The target is a bacterial cyclase.

Target sequence: MEGTVRTSETSAAPDVVFAVAADLNAYPEWATGVAAVEVLDTDDAGRAQRARFEVDGFIKRISYELVYEYDHPHRIAWRAVPGDDIKDMEGYYEFRAREDGGTDIVYALRVETAFAVPGFLRRQAEKQIVQAALRGLRRRAEEQGAR

Starting binder sequence: NQEEKDEEVMMMLIIALIMAQMAATTMADGDDDDEEDFEDFLEEFREYLEELLEENEDDEVIREMVRRAMEELRRIAERAERFMRRRRRRRRHQ

Structure prediction before any mutation:
């Protein structure tokens, strides 16, 4: 997968970080730019398997559906169903336990829009989306892990 | 048509400048990787602006948009450079 990859770290334990990242219905509360999420299907573990997202894009509000796969508590991966706004999207979180009990987080994302965008701008948008997501995820997970 | 092209270029330039400002803000709070990414983005943005000038010699609207974008991008880069110099100095003393 080509795209943007970033890493971050948090004091929250891997299963706490995984739980925040897997709770798609809560994303509008903390994930910058996410206006709404609708879980369409769940797997046998009760985790979202398909979901529709509405996000505030740079050019316009965009809508897309993602299909998810999970390897608890190590990995969450997704891929877009091709649609009117997003032609392709794929990404993943990986959660790696640290010796101190915290988590190293890897976030990878690649997006291909249905409308033309200069390549450098698309790459920068991916980087900014990933950075904002990592900041929000860290903050949310640390809040819940303090319990 | 030409009016639609002018509007698309304007929109792309406005978005690119917003992204440049956000990248500069992130770089000020981030680490060395963010600094390198910001510098790469600036260079690619400058290249894109130069290409617009080359491809639109007869479009005064686009050329003025590019001129203004270059000036604004320079301001963003100068502010970011000052933050980078202060940050590097503090890290050496820790």
């Amino acid at each position: 997968m080509e795209g943007t990859v970033r890493t971050s770290e948090t004091s929250a334990a891997p299963d706490v970080v995984f739980a925040v990242a897997a709770d798609l219905n809560a994303y509008p509360e903390w994930a910058t730019g996410v206006a709404a999420v609708e879980v369409l299907d769940t797997d046998d573990a009760g985790r979202a398997q398909r979901a529709r997202f509405e996000v505030d894009g740079f050019i316009k509000r965009i809508s897309y559906e993602l299909v998810y796969e999970y390897d608890h508590p190590h990995r969450i991966a997704w891929r877009a169903v091709p649609g009117d706004d997003i032609k392709d999207m794929e990404g993943y979180y990986e959660f790696r336990a640290r010796e101190d009990g915290g988590t190293d987080i890897v976030y990878a994302l690649r997006v291909e829009t249905a409308f033309a965008v200069p390549g450098f701008l698309r790459r920068q948008a991916e980087k900014q989306i990933v950075q904002a997501a990592l900041r929000g995820l860290r903050r949310r997970a640390e809040e819940q892990g303090a319990r | 048509n030409q009016e639609e092209k002018d509007e698309e270029v304007m929109m792309m330039l406005i978005i690119a400048l917003i992204m440049a400002q956000m990248a500069a803000t992130t770089m000020a709070d981030g680490d060395d990787d963010d600094e390198e990414d910001f510098e790469d983005f600036l260079e690619e943005f400058r290249e894109y602006l130069e290409e617009l000038l080359e491809e639109n010699e007869d479009d005064e609207v686009i050329r003025e948009m590019v001129r203004r974008a270059m000036e604004e991008l320079r301001r963003i880069a100068e502010r970011a450079e000052r933050f980078m110099r202060r940050r590097r100095r503090r890290r050496r003393h820790q």

Every structure and every binding call below is the output of a computation; none of it has been measured at the bench.

## Round 1: positions 12 and 15

With p.Met12Phe/p.Ile15Phe, both on helix 1 of the binder, the predicted affinity for the target rises. Before the change, the binder's Met12 rests against the target's Pro118, while Ile15 touches the target's Phe58, Ile59 and Leu121. Afterwards Phe12 reaches Val117 and Leu121 as well as Pro118, and Phe15 keeps its three partners and adds Val117. The binder's Thr26 also picks up a hydrogen bond to the target's Gln128. There is a cost: Met19 loses its packing on Leu121 and its backbone hydrogen bond to Gln128. A likely reason for the gain is that two larger aromatic side chains cover more of a greasy patch. The mutations arrive together, so neither can claim the credit alone. Both carry forward into the working design.

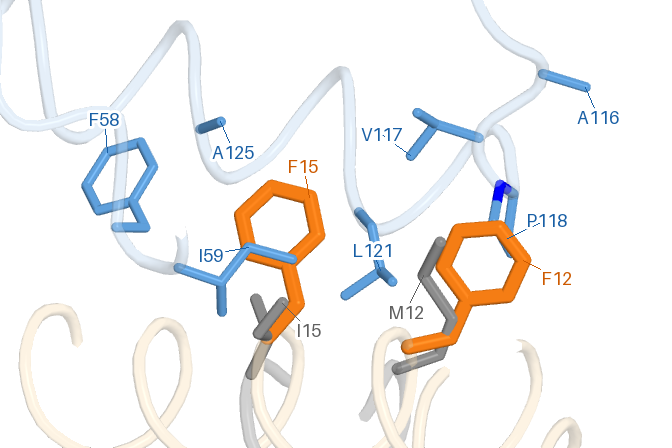
Close-up of p.Met12Phe/p.Ile15Phe, with the old side chains in gray, the new ones in orange, and target residues including Phe58, Ile59, Val117, Pro118 and Leu121 in blue. Throughout, dashed lines are the polar contacts of just the one model drawn; the text follows the consensus of the predictions, so the two can differ.

## Round 2: position 11

What happens to predicted binding with p.Met11Leu is that it goes down. Position 11 sits on helix 1, and its one partner, the target's Ile59, is the same before and after. The differences lie elsewhere: the binder's Phe15 lets go of Val117, Met22 lets go of Phe58, and Asp34 loses a hydrogen bond to Gln131, while Met19 regains Leu121. Leucine is as greasy as methionine but shorter, so it may support its surroundings less well; that is an inference, since the direct contact survives. The working design keeps Met11.

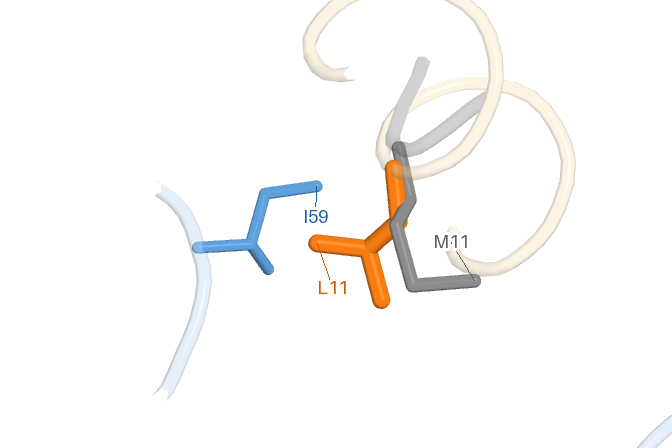
Close-up of p.Met11Leu beside the target's Ile59.

## Round 3: position 45

log: mut=p.Phe45Tyr vs ref=the working design -> worse (predicted). Position 45 is on helix 2 of the binder, facing the target's Phe120. Tyrosine still packs there, so the aromatic contact is not lost. The only other recorded change is that the binder's Phe15 no longer touches Val117. Tyrosine differs from phenylalanine by a single hydroxyl, and that polar group plausibly sits poorly against a purely greasy partner. The working design keeps Phe45.

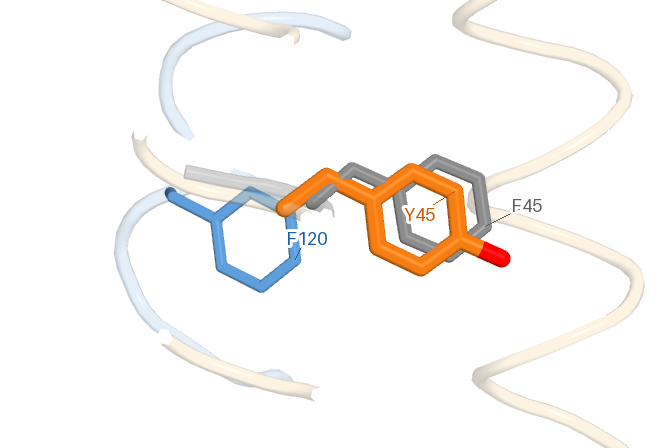
Close-up of p.Phe45Tyr beside the target's Phe120.

## Round 4: positions 29 and 45

If p.Asp29Glu/p.Phe45Leu is introduced, the predicted verdict for binding is improvement. Asp29, near the end of helix 1, has no lasting contact with the target; Glu29 now grazes the target's Arg135. On helix 2, Leu45 packs against Phe120 just as Phe45 does. Met19 regains Leu121, but Asp34 loses its hydrogen bond to Gln131 and Glu44 its salt bridge with Arg123. The longer acidic side chain reaching toward a positive charge may help, though the contacts as a whole do not settle why the pair comes out ahead, or which mutation matters more. Both enter the working design.

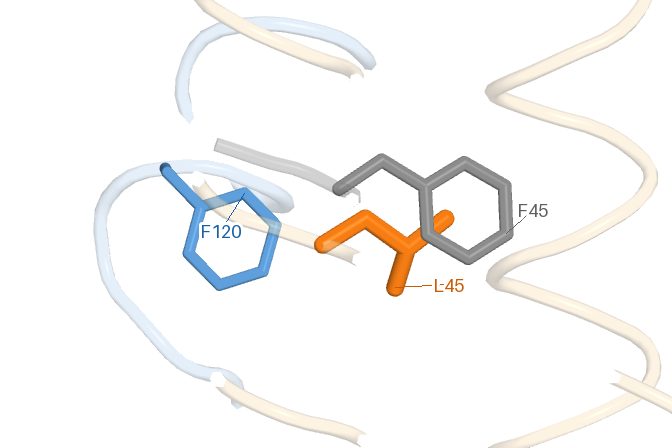
Close-up of p.Phe45Leu beside the target's Phe120.

## Round 5: positions 41 and 48

It seems that the p.Phe41Trp/p.Tyr48Trp variant is predicted to bind the target far less strongly than the working design. Both positions are on helix 2. In the working design, Phe41 packs on the target's Phe120, Leu121 and Gln124, and Tyr48 packs on Pro118 and Phe120. For the double variant the modelling does not settle on a reliable arrangement, so there are no new contacts to read. Tryptophan is bulkier than either original residue, and crowding is a reasonable guess. The round cannot say which position is at fault. Phe41 and Tyr48 stay.

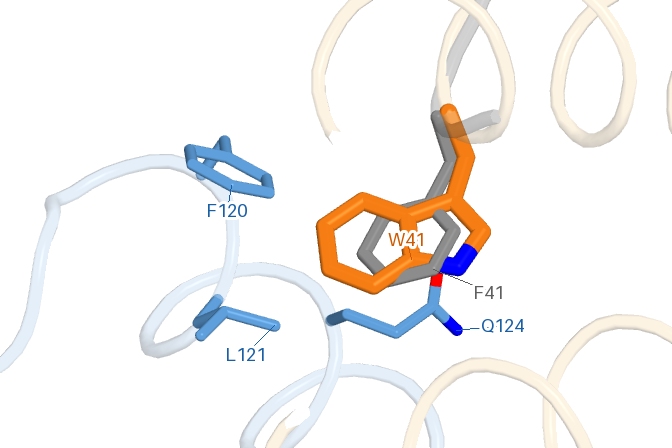
Close-up of p.Phe41Trp, with the variant laid onto the earlier design's pose, near the target's Phe120, Leu121 and Gln124.

## Round 6: position 41

mut p.Phe41Leu | predicted affinity flag: DOWN, by a large margin. This time position 41 changes alone. Leu41 still packs on the target's Phe120 and Gln124 but gives up Leu121, and the binder's Thr26 loses its hydrogen bond to Gln131. The likely reason is size and shape: leucine is smaller than phenylalanine and has no aromatic ring to lay against these neighbors. Leucine is accepted at position 45, in company with another mutation, yet not here, one helical turn away. Phe41 stays.

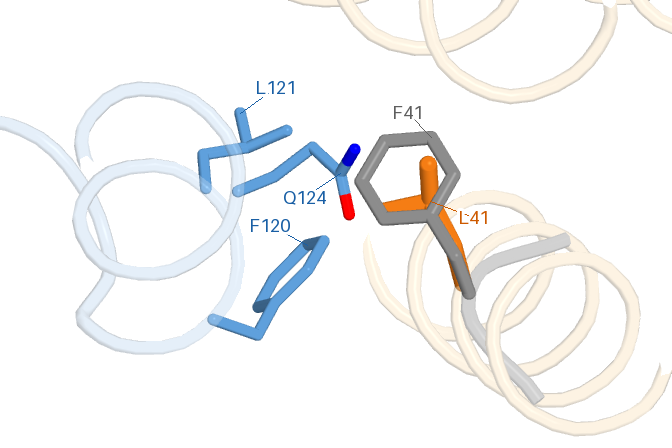
Close-up of p.Phe41Leu beside the target's Phe120, Leu121 and Gln124.

## Round 7: positions 15 and 23

With p.Phe15Met/p.Ala23Ser, both on helix 1, the predicted affinity for the target falls. Phe15 in the working design touches five target residues: Phe58, Ile59, Val117, Leu121 and Ala125. Met15 keeps only Val117 and Leu121. Meanwhile Ser23 forms a hydrogen bond to Gln124, where Ala23 has only slight contact with Gln124 and Gln128, and Glu29 gains a salt bridge with Arg135. The new polar contacts do not make up the difference in the prediction, perhaps because so much greasy contact goes with the aromatic ring. The working design is unchanged.

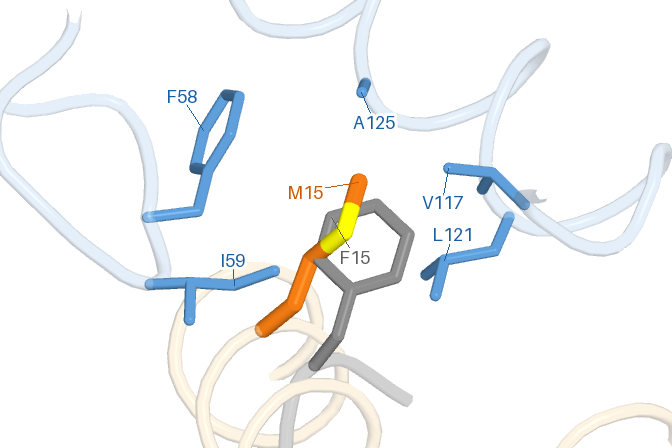
Close-up of p.Phe15Met among the target's Phe58, Ile59, Val117, Leu121 and Ala125.

## Round 8: positions 23 and 41

What happens to predicted binding with p.Ala23Arg/p.Phe41Arg is that it goes down, and steeply. Ala23 lies lightly near the target's Gln124 and Gln128, and Phe41 is packed on Phe120, Leu121 and Gln124. The model offers no dependable placement for the variant, so its contacts are unknown. At position 41, arginine would put a positive charge where an aromatic ring meets greasy side chains, which is a probable part of the trouble. The share owed to position 23 cannot be separated. Neither mutation is kept.

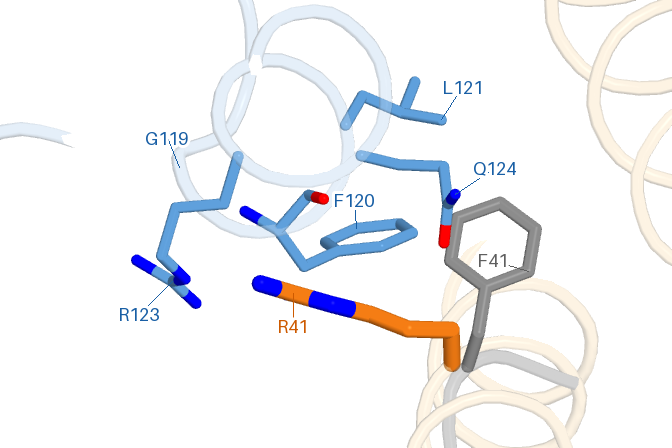
Close-up of p.Phe41Arg, with the variant laid onto the earlier design's pose, near target residues including Phe120, Leu121, Arg123 and Gln124.

## Round 9: position 15

log: mut=p.Phe15Met vs ref=the working design -> far worse (predicted). This is the mutation from round 7 without its partner. Met15 now holds only the target's Ile59 out of Phe15's five partners. Thr26 loses its hydrogen bonds to both Gln128 and Gln131, and a backbone hydrogen bond from Met19 to Gln128 does not offset that. Losing the broad aromatic face again looks like the cause. The drop is larger than in round 7, which hints that Ser23 softens the damage there. Phe15 stays.

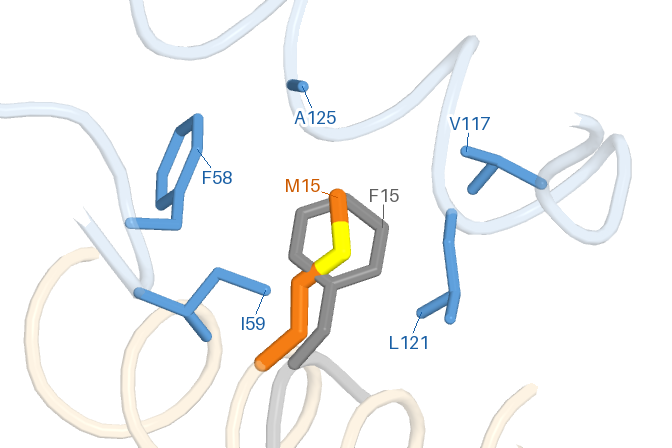
Close-up of p.Phe15Met on its own, among the target's Phe58, Ile59, Val117, Leu121 and Ala125.

## Round 10: position 6

If p.Asp6Glu is introduced, the predicted verdict for binding is no real change. Position 6 is near the start of helix 1, and neither Asp6 nor Glu6 has a lasting contact with the target. The negative charge is also the same, so there is little for the prediction to respond to. The working design keeps Asp6.

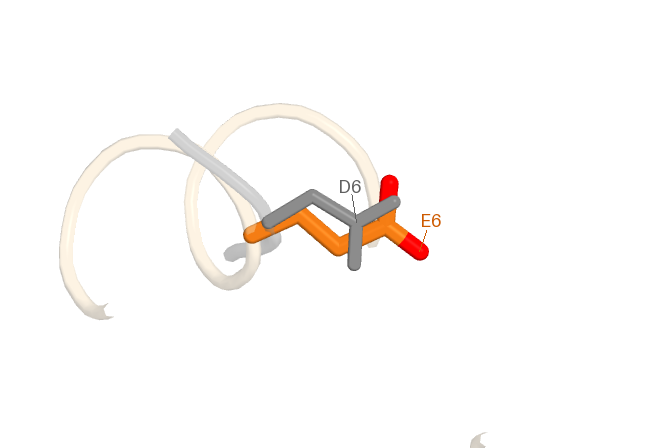
Close-up of p.Asp6Glu, with no target residue close enough to be drawn.

## Round 11: positions 15 and 16

It seems that the p.Phe15Leu/p.Ala16Val variant is predicted to bind the target far less strongly than the working design. Phe15 holds its five-residue patch, and its neighbor Ala16 packs on the target's Leu121. The variant yields no trustworthy pose, so the new contacts cannot be described. Leucine is smaller than phenylalanine and valine is bulkier than alanine, so lost coverage and crowding are both possible, and the round does not tell them apart. Phe15 and Ala16 stay.

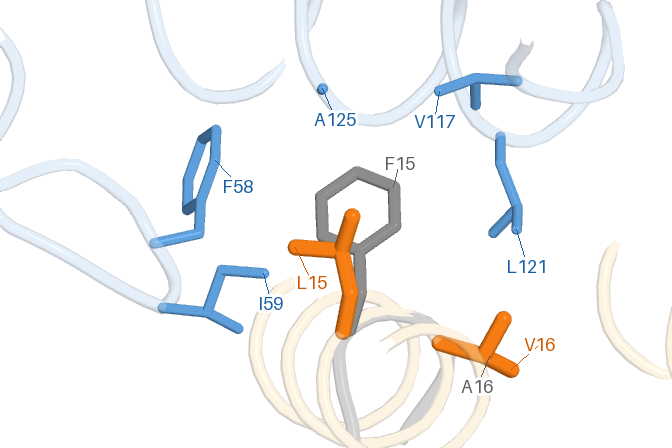
Close-up of p.Phe15Leu/p.Ala16Val, with the variant laid onto the earlier design's pose, near the target's Phe58, Ile59, Val117, Leu121 and Ala125.

## Round 12: positions 11 and 23

mut p.Met11Leu/p.Ala23Ser | predicted affinity flag: DOWN. Leu11 only grazes the target's Ile59, where Met11 packs firmly. Ser23 again forms a hydrogen bond to Gln124, but Thr26 loses its own to Gln131. The shorter leucine is the likelier weak point, since it also falls short alone in round 2. The working design keeps Met11 and Ala23.

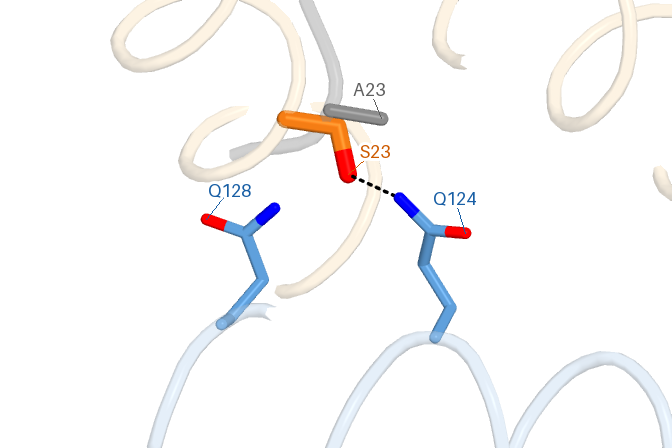
Close-up of p.Ala23Ser beside the target's Gln124 and Gln128.

## Round 13: positions 18 and 22

With p.Ile18Tyr/p.Met22Leu, the predicted affinity for the target falls. Both residues face the target from helix 1. Tyr18 still packs on Phe58, as Ile18 does, while Leu22 keeps Gln128 but loses Phe58. Ile14 gains Phe58, yet Phe15 loses Ile59, Ala16 loses Leu121 and Met19 loses Phe58. A bulkier, more polar residue at 18 and a shorter one at 22 may together disturb the greasy packing; which does more is unknown. Neither is kept.

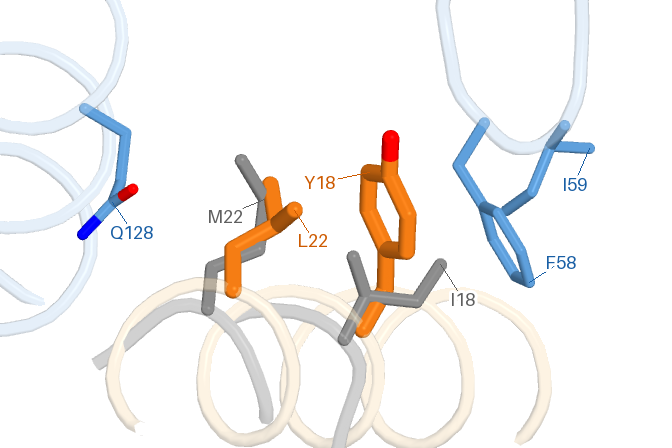
Close-up of p.Ile18Tyr/p.Met22Leu near the target's Phe58, Ile59 and Gln128.

## Round 14: positions 37 and 44

What happens to predicted binding with p.Asp37Gln/p.Glu44Ala is that it goes down by a wide margin. On helix 2, Asp37 forms a salt bridge with the target's Lys127, and Glu44 packs on Phe120. The variant has no pose worth reading. Both mutations remove a negative charge, and glutamine cannot form the salt bridge that Asp37 makes, which offers a plausible reason. The two effects remain tangled. Asp37 and Glu44 stay.

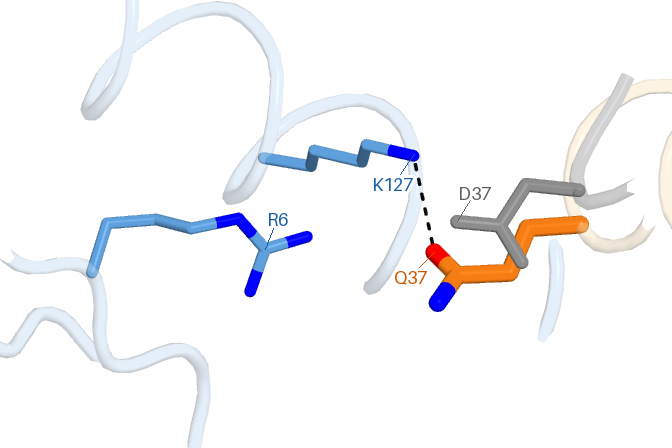
Close-up of p.Asp37Gln near the target's Arg6 and Lys127.

## Round 15: position 26

log: mut=p.Thr26Asn vs ref=the working design -> far better (predicted). Thr26, toward the end of helix 1, hydrogen-bonds to the target's Gln128 and Gln131. The side chain of Asn26 hydrogen-bonds to both the side chain and the backbone of Gln128; the residue also packs on Gln131 and Ala132, and its own backbone hydrogen-bonds to Arg135. Asparagine's polar amide suits this polar stretch, which probably contributes. The whole pose shifts too: Met10 gains Ile59, Met11 trades Ile59 for Ile62 and Asp85, and Phe15 leaves Phe58 and Ile59. The gain therefore cannot be pinned on the new hydrogen bonds alone. Asn26 joins the working design.

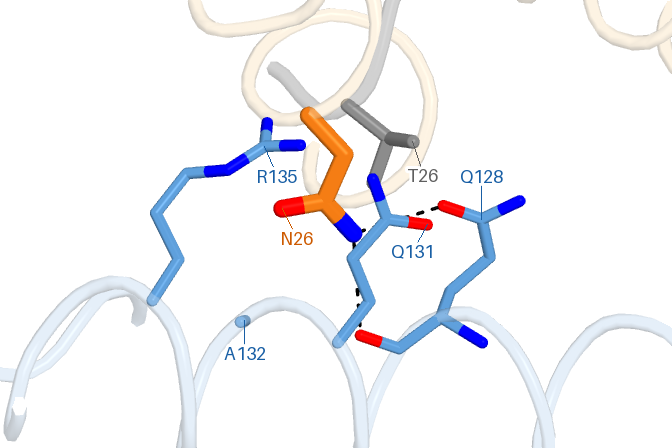
Close-up of p.Thr26Asn, with the old binder laid onto the new pose, near the target's Gln128, Gln131, Ala132 and Arg135.

## Where the working design ends up

The overall best is the round 15 design, carrying p.Met12Phe/p.Ile15Phe/p.Thr26Asn/p.Asp29Glu/p.Phe45Leu relative to the start. It is predicted to bind far more strongly than the starting design.

Final binder sequence: NQEEKDEEVMMFLIFALIMAQMAATNMAEGDDDDEEDFEDFLEELREYLEELLEENEDDEVIREMVRRAMEELRRIAERAERFMRRRRRRRRHQ

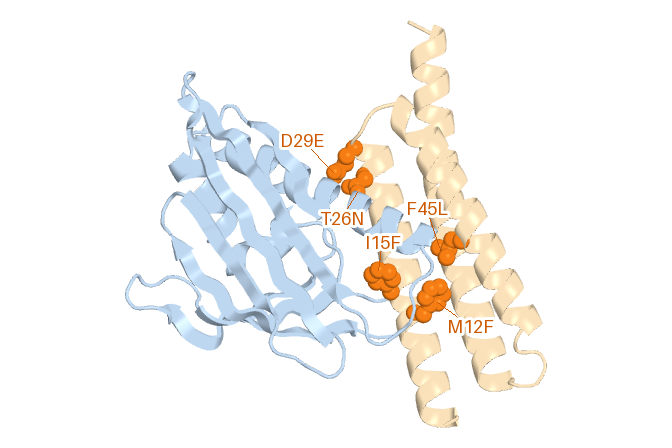
The whole final complex, with the target in pale blue, the binder in pale orange, and the side chains that differ from the start as orange spheres.

## What this target wants from a binder

The predictions favor a greasy helix 1 laid against the target's Phe58, Ile59, Val117, Pro118 and Leu121. Position 15 wants phenylalanine: methionine fares worse, and leucine fails in the one pair that includes it. Phenylalanine at 12 looks favorable, though it is tested only alongside 15. Methionine is the safer choice at 11, and probably at 22.

On helix 2, position 41 needs phenylalanine against Phe120, Leu121 and Gln124. Leucine is too little there, and the pairs containing tryptophan or arginine also fail. Position 45 tolerates phenylalanine or leucine against Phe120, but tyrosine is disfavored. Tyr48 is best left alone, with the caution that it is tested only in a pair.

Around the greasy core, polar chemistry has its place. Asparagine at 26 is strongly favored beside Gln128, Gln131 and Arg135. Acidic residues at 29 and 37 sit well near the target's Arg135, Arg139 and Lys127, though neither is tested alone. The things to avoid are shrinking the key aromatics, placing charge or extra polarity against Phe120, and stripping acidic residues from helix 2.